# Nanobody mutations against a Bacillota sigma-70 region 4 protein

The starting design was a nanobody set against a Bacillota protein containing an RNA polymerase sigma factor 70 region 4 type 2 domain. All structures and binding effects here were computed, not measured.

Target: MSVLIIIFFGEMSDDEKDLIDRVFSKMNIKMYNISLNMLRNKFDAEEAVAQTFLKIIDNIEKISALPCPRIEPYCVIILKNETMNIIRERKKIIHVEDVDYFGHIEGDYDIEEEYLETVNKEQLLSCINRLSDDEKFFVHLRFVNEMKFKDISELLGITEETAKKRSQRILKKIRLYYKEGEKSGQYG

Starting nanobody: QVQLVESGGGLVQTGGSLRLSCAASGRTFEFYSIGWFRQAPGKEREFVSSITGISGDTFYANSVKGRFTISRDNAKNTVYLQMNSLKAEDTAVYYCAAEIGVLGPPEDPSDYAYWGQGTQVTVSS

Structure prediction before any mutation:
Amino acid sequence: MSVLIIIFFGEMSDDEKDLIDRVFSKMNIKMYNISLNMLRNKFDAEEAVAQTFLKIIDNIEKISALPCPRIEPYCVIILKNETMNIIRERKKIIHVEDVDYFGHIEGDYDIEEEYLETVNKEQLLSCINRLSDDEKFFVHLRFVNEMKFKDISELLGITEETAKKRSQRILKKIRLYYKEGEKSGQYG
Amino acid sequence: QVQLVESGGGLVQTGGSLRLSCAASGRTFEFYSIGWFRQAPGKEREFVSSITGISGDTFYANSVKGRFTISRDNAKNTVYLQMNSLKAEDTAVYYCAAEIGVLGPPEDPSDYAYWGQGTQVTVSS
Repeated sequence: MSVLIIIFFGEMSDDEKDLIDRVFSKMNIKMYNISLNMLRNKFDAEEAVAQTFLKIIDNIEKISALPCPRIEPYCVIILKNETMNIIRERKKIIHVEDVDYFGHIEGDYDIEEEYLETVNKEQLLSCINRLSDDEKFFVHLRFVNEMKFKDISELLGITEETAKKRSQRILKKIRLYYKEGEKSGQYG
Repeated sequence: QVQLVESGGGLVQTGGSLRLSCAASGRTFEFYSIGWFRQAPGKEREFVSSITGISGDTFYANSVKGRFTISRDNAKNTVYLQMNSLKAEDTAVYYCAAEIGVLGPPEDPSDYAYWGQGTQVTVSS
């Protein structure tokens, strides 16, 4: 890794090296913490971040051409893709049953607490698995990482109002999938 | 920043086919996710299909699955919507929309910052 990083830096312009240094200095720890909370494994989180920076380096000419406010949100797209790739790979080895979504998704639900005891966790996870990778990533940021809407908005390059509406619409979609599964008697 | 121009609309009979194009300006097109939306007279704008930037993942509204295919050609800065087996209910103005970044639900128009002016598709019996 270190030797390959030195070789890659030797091939880039000074401006490109400076951009990579700025993204790394600003985002490295944040990326690691997001990936760690999603992957629940230090080695996998380190791999996700390392792969992210390799992809940034491979695409540095094109990334540097983006409008400045879009560069960091775009690097987050790369992090999401690498993290989701590892999640899919680990599904063959690591059990994906995760109880952390349950309380937070219900917490954003209406105030009627009687739903807490009737929600089937396997059915809920099946509904979440039907979401797009972008939607799954948002769910993890909001409900697993417990990020505030302000922090999500800064990370994704969106307004706080957009983040709130996105959360509401994703939860509505999950509820619709859940109701479809109850009606058909299908879980999955 | 990004300008989108739709083309390929027109009049077609039920069962026919059309291919819509969404051409974009700029060097960074391959990073944009592109969505197609449509709006019939007196109805709200609805999602048709989308394709993500980097990964090229595709999404379809249930009403068009199996009939419509979205694809992209980054060398030409263009996304295509191939529409087969057209029905009268497919009559609408079709808009392409674009955004960089992690999106929410692909069917949510509020996630797309850039919009074309639209192209009319009319399906007659």

Numbering is sequential along each chain. The nanobody's CDR1 lay against target Lys62, Leu66 and Tyr74, and CDR2 reached Tyr74, Ile77 and Ser132. CDR3 packed against the hydrophobic patch around target Phe137 and formed salt bridges with Arg70, Arg166, Arg169 and Lys173. Each variant mutated the working design, the best nanobody so far, and was compared with it.

## 1. F31L, G104R

Phe31 in CDR1 rested on target Lys62, Leu66 and Tyr74, while Gly104 in CDR3 grazed target Ser132, Asp134, Glu135 and Arg166. The pair was predicted to diminish binding sharply. No reliable pose emerged, so neither mutation could be singled out.

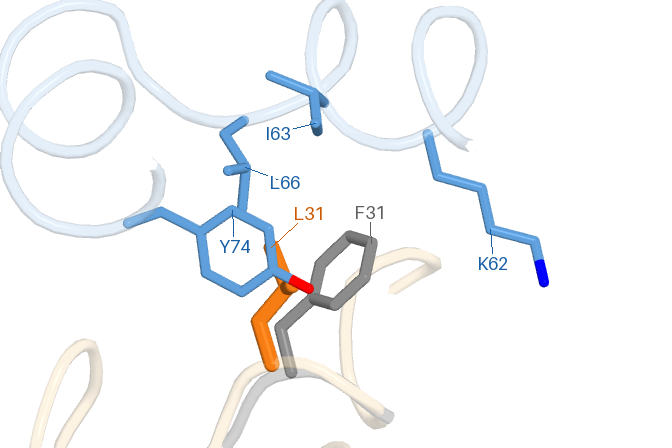
F31L beside target Lys62, Leu66 and Tyr74, with the old side chain gray, the new one orange and target residues blue. Each close-up shows one of several predicted models, with close polar atoms joined by dashes; some don't hold up in repeat predictions, and the text doesn't count them.

## 2. G104D, S110Y

Gly104 lay by the target's acidic Asp134 and Glu135, and Ser110 brushed target Arg169. These mutations were predicted to diminish binding greatly, and the pose was uncertain. An aspartate beside two carboxylates may have been repelled, although the tyrosine could also have contributed.

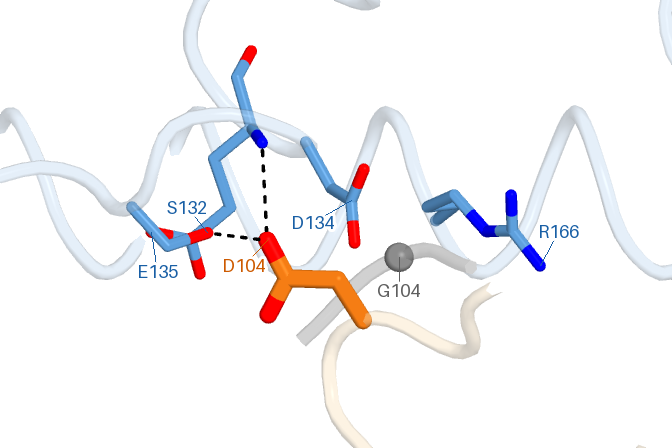
G104D near target Ser132, Asp134, Glu135 and Arg166.

## 3. E99K, D111N

In CDR3, Glu99 formed a salt bridge with target Arg70, and Asp111 with target Arg166. Predicted binding fell steeply. No dependable pose remained, plausibly because reversing one charge and neutralizing the other removed both arginines' partners.

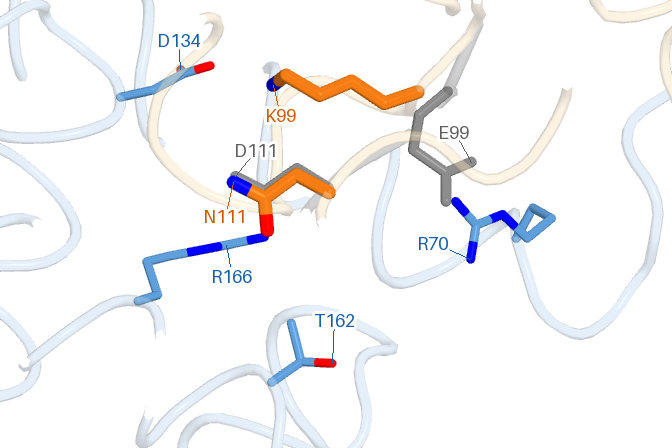
E99K and D111N near target Arg70 and Arg166.

## 4. I54L, D57L, V102N

In CDR2, Ile54 touched target Tyr74 and Ile77, and Asp57 sat near the like-charged target Asp133. Val102 in CDR3 packed against target Ile77, Asp134, Phe137 and Leu156, and its backbone hydrogen-bonded to Arg166. The combination was predicted to diminish binding severely. The pose was unresolved. Polar asparagine may have suited the largely hydrophobic patch poorly, but it was not tested alone.

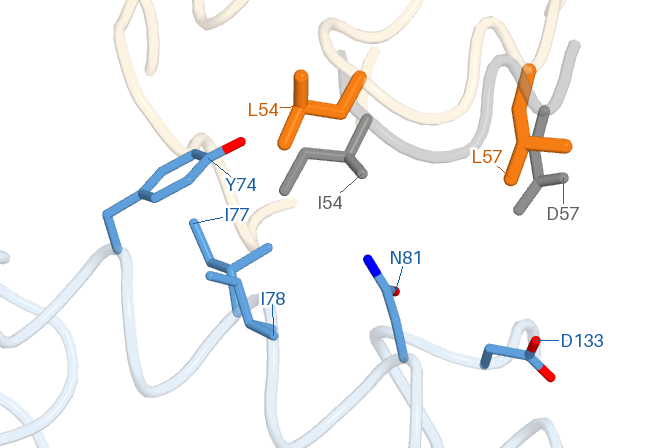
I54L and D57L near target Tyr74, Ile77 and Asp133.

## 5. E30K, F31L, E107D

Glu30 paired with target Lys62, Phe31 covered target Leu66 and Tyr74, and Glu107 bridged to target Lys173 while lying near Glu135. A large loss of binding was predicted, with no trustworthy pose. Lys30 could have repelled target Lys62, and the shorter Asp107 might have fallen short of its partner.

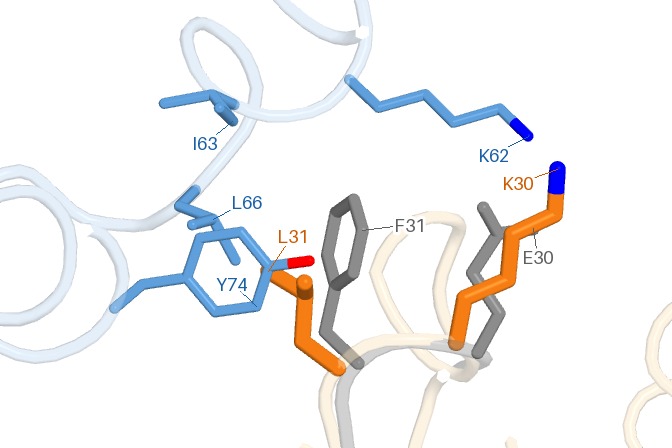
E30K and F31L beside target Lys62, Leu66 and Tyr74.

## 6. F31L, G101P, S110D

Phe31 contacted target Lys62, Leu66 and Tyr74. Gly101 only skimmed target Arg70 and Ile77, as Ser110 did Arg169. The three mutations were predicted to diminish binding. Proline may have constrained the CDR3 backbone, but without a settled pose the cause stayed open.

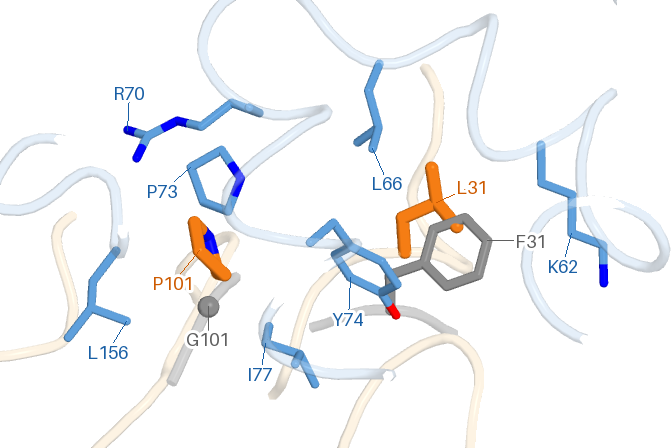
F31L and G101P near target Leu66, Arg70, Tyr74 and Ile77.

## 7. I54Y

Ile54 lay against target Tyr74 and Ile77. Tyrosine here was predicted to boost binding. It kept the Tyr74 contact, traded Ile77 for Ile78 and Asn81, and hydrogen-bonded to target Glu82, suggesting that its longer reach helped. This variant became the working design.

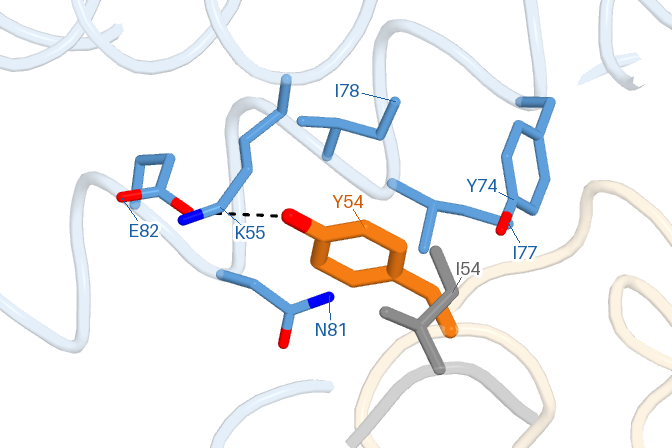
I54Y among target Tyr74, Ile77, Ile78, Asn81 and Glu82.

## 8. T28I, G104E

Thr28 in CDR1 leaned on target Ala65 and Leu66, and Gly104 lightly touched target Asp134 and Glu135. Predicted binding was greatly diminished, and no credible pose was found. Arginine, aspartate and glutamate had now all fared badly at 104, hinting at a need for glycine's small size or flexibility, though each came with another mutation.

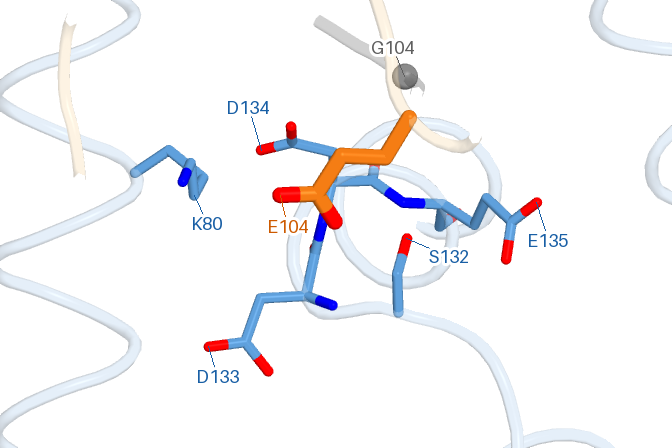
G104E beside target Asp133, Asp134 and Glu135.

## 9. F31L, I100L

Phe31 now packed against target Lys62, Ile63, Leu66 and Tyr74, while Ile100 made only glancing contact with target Leu66 and Arg70. Together the mutations were predicted to boost binding, and both were kept.

Leu31 retained its neighbors except Ile63, and Leu100 settled against Leu66, Arg70 and Tyr74. Nanobody Ser110 also gained a hydrogen bond to target Arg169. The leucines may have fitted this shared surface better, and the earlier losses involving F31L may have come from its accompanying mutations.

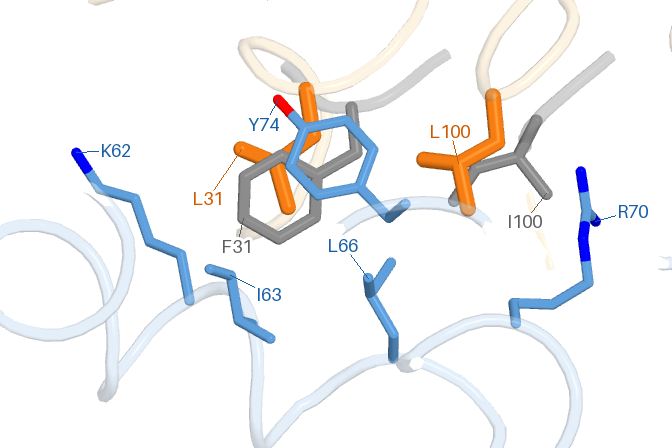
F31L and I100L around target Leu66, Arg70 and Tyr74.

## 10. E30D, Y54L, L103W

Glu30 bridged to target Lys62. Tyr54 touched target Lys55, Ile78 and Asn81 and hydrogen-bonded to Glu82. Leu103 now occupied the patch of target Ile77, Lys80, Asp134, Phe137 and Leu156, with a backbone hydrogen bond to Arg166. A boost in binding was predicted, and all three mutations were carried forward.

Asp30 preserved the salt bridge, and Leu54 packed against target Asn59, Tyr74 and Ile78. Trp103 lacked the backbone bond but extended the packing to target Val76. Elsewhere, Leu31 gained a backbone hydrogen bond to target Tyr74 and Asp111 a salt bridge to Arg169, while Pro105 left target Ile170 and Glu107 moved clear of Glu135. Fuller coverage of the hydrophobic patch may have helped, though no mutation was isolated.

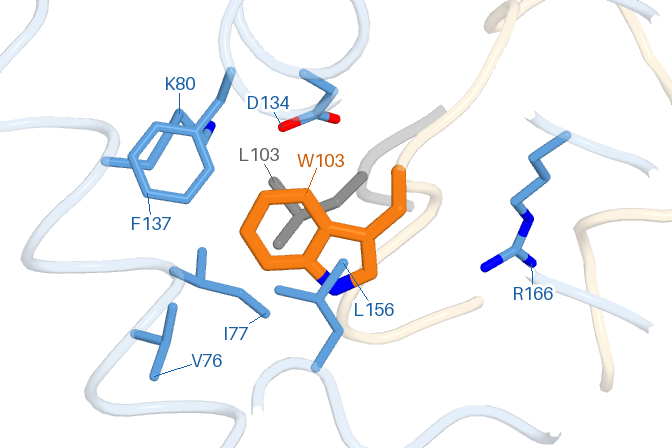
L103W among target Val76, Ile77, Phe137 and Leu156.

## 11. P105Y

Pro105 in CDR3 rested on target Glu135. The mutation was predicted to diminish binding. Tyr105 hydrogen-bonded to Glu135 and reached target Arg166 and Arg169, and Gly104 gained a backbone hydrogen bond to target Asp134. However, Arg169 lost its packing with nanobody Asp108 and its salt bridge with Asp111, which perhaps outweighed the gains.

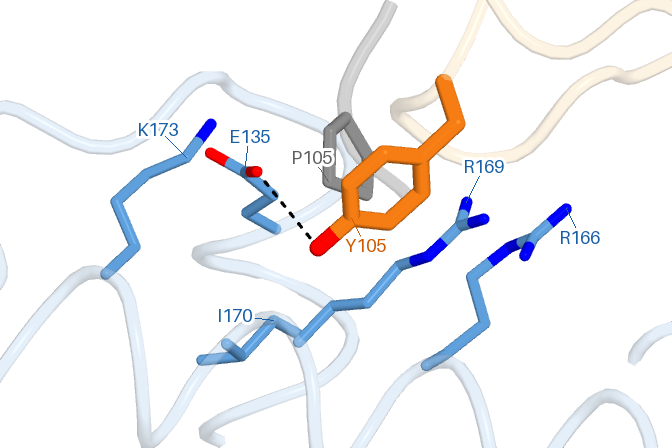
P105Y near target Glu135, Arg166 and Arg169.

## 12. L31F, P106L, D111F

Leu31 touched target Lys62, Ile63, Leu66 and Tyr74, Pro106 grazed target Ser132 and Glu135, and Asp111 bridged target Arg166 and Arg169. This set was predicted to diminish binding drastically, and the pose was undetermined. Phenylalanine had been tolerated at 31 before, making the lost charge at 111 or the lost proline likelier causes.

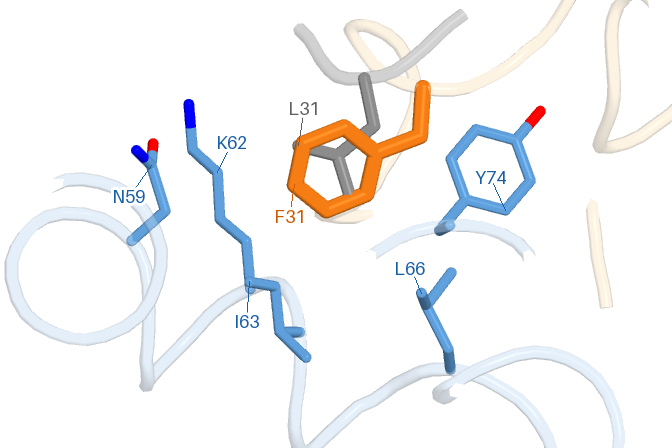
L31F beside target Lys62, Ile63, Leu66 and Tyr74.

## 13. W103R

Trp103 covered target Val76, Ile77, Lys80, Asp134, Phe137 and Leu156. With arginine, predicted binding dropped heavily. Arg103 left that patch for target Ile158, hydrogen-bonding to the Gly157 backbone and, through its own backbone, to Arg166. It also approached the like-charged target Arg70, and Asp111 lost its bridge to Arg169. The new bonds apparently could not replace the hydrophobic packing.

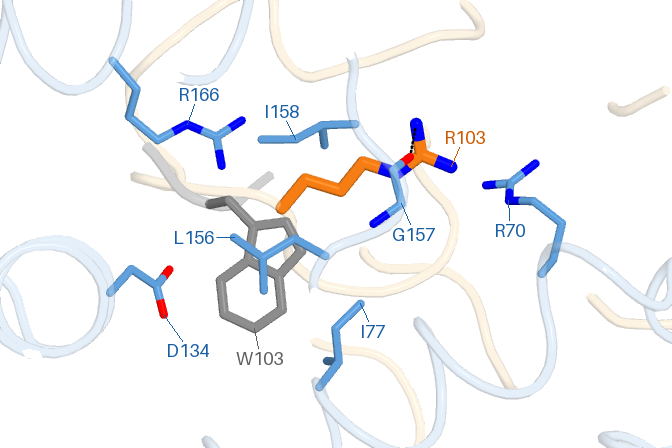
W103R near target Arg70, Ile77, Leu156, Gly157 and Ile158.

## 14. L54V

Leu54 spanned target Asn59, Tyr74 and Ile78. Shortening it was predicted to diminish binding substantially. Val54 reached only Tyr74, so it was probably too small for a site where isoleucine, tyrosine and leucine had all reached further.

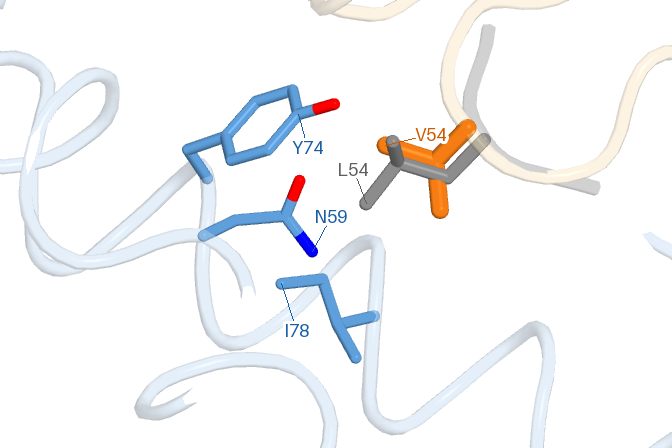
L54V beside target Asn59, Tyr74 and Ile78.

## 15. L100N, D111W

Leu100 nestled against target Leu66, Arg70 and Tyr74, and Asp111 paired with target Arg166 and Arg169. The prediction was for greatly diminished binding, with no convincing pose. Losing either the nonpolar contact or the salt bridges could have been responsible.

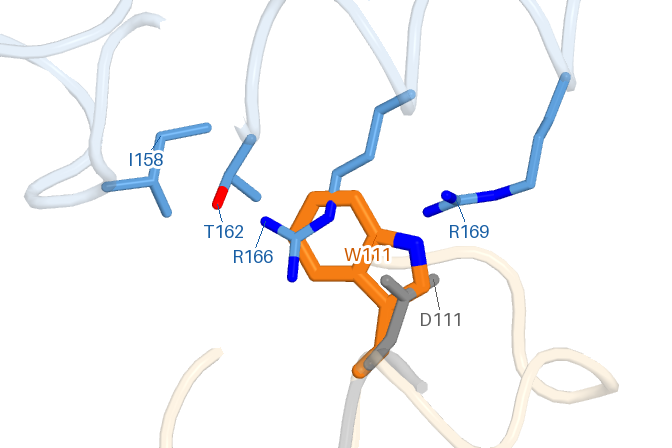
D111W near target Arg166 and Arg169.

## 16. L100M, G101F

Leu100 contacted target Leu66, Arg70 and Tyr74, while Gly101 sat lightly against target Arg70 and Ile77. These mutations were predicted to diminish binding markedly. Met100 kept only Leu66 and Tyr74, Phe101 packed against target Arg70, Pro73, Tyr74 and Ile77, and nanobody Glu99 lost its salt bridge to Arg70. The added ring may have crowded that arginine away from its partner.

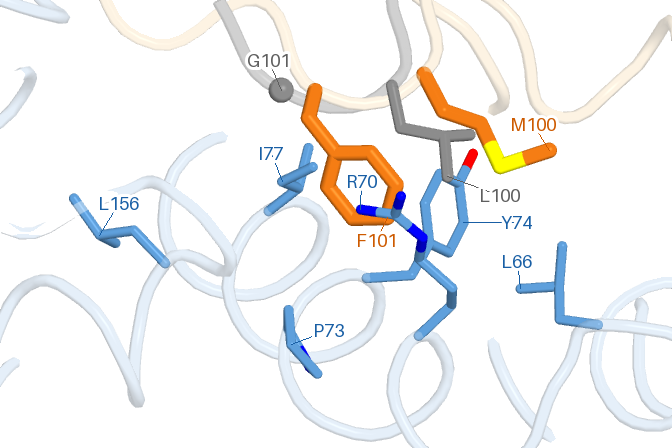
L100M and G101F among target Leu66, Arg70, Pro73, Tyr74 and Ile77.

## What the predictions favored

Variant 10 was the best design, differing from the start by E30D, F31L, I54L, I100L and L103W. It was predicted to bind far better than the starting nanobody, with a confidently modelled interface.

Final nanobody: QVQLVESGGGLVQTGGSLRLSCAASGRTFDLYSIGWFRQAPGKEREFVSSITGLSGDTFYANSVKGRFTISRDNAKNTVYLQMNSLKAEDTAVYYCAAELGVWGPPEDPSDYAYWGQGTQVTVSS

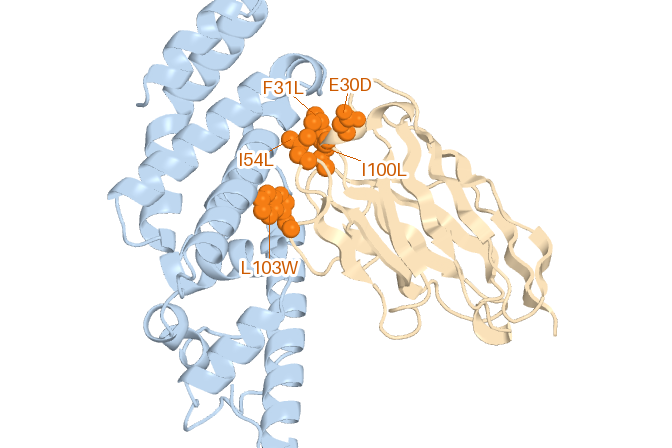
The final complex, with the target pale blue, the nanobody pale orange and side chains that differ from the start as orange spheres.

The predictions favored hydrophobic packing flanked by acidic side chains. Leucines at nanobody positions 31 and 100 suited target Leu66 and Tyr74, and position 54 did best with a side chain long enough to reach target Ile78. Tryptophan at 103 covered target Val76, Ile77, Phe137 and Leu156. Around these, nanobody Asp30 paired with target Lys62, Glu99 with Arg70, Glu107 with Lys173, Asp108 with Arg169, and Asp111 with Arg166 and Arg169.

Valine at 54, arginine at 103 and tyrosine at 105 were each disfavored on their own. Evidence from combined mutations, which was less certain, argued against removing the acidic charges at 30, 99 and 111, placing asparagine at 100 or 102, or replacing the glycines at 101 and 104.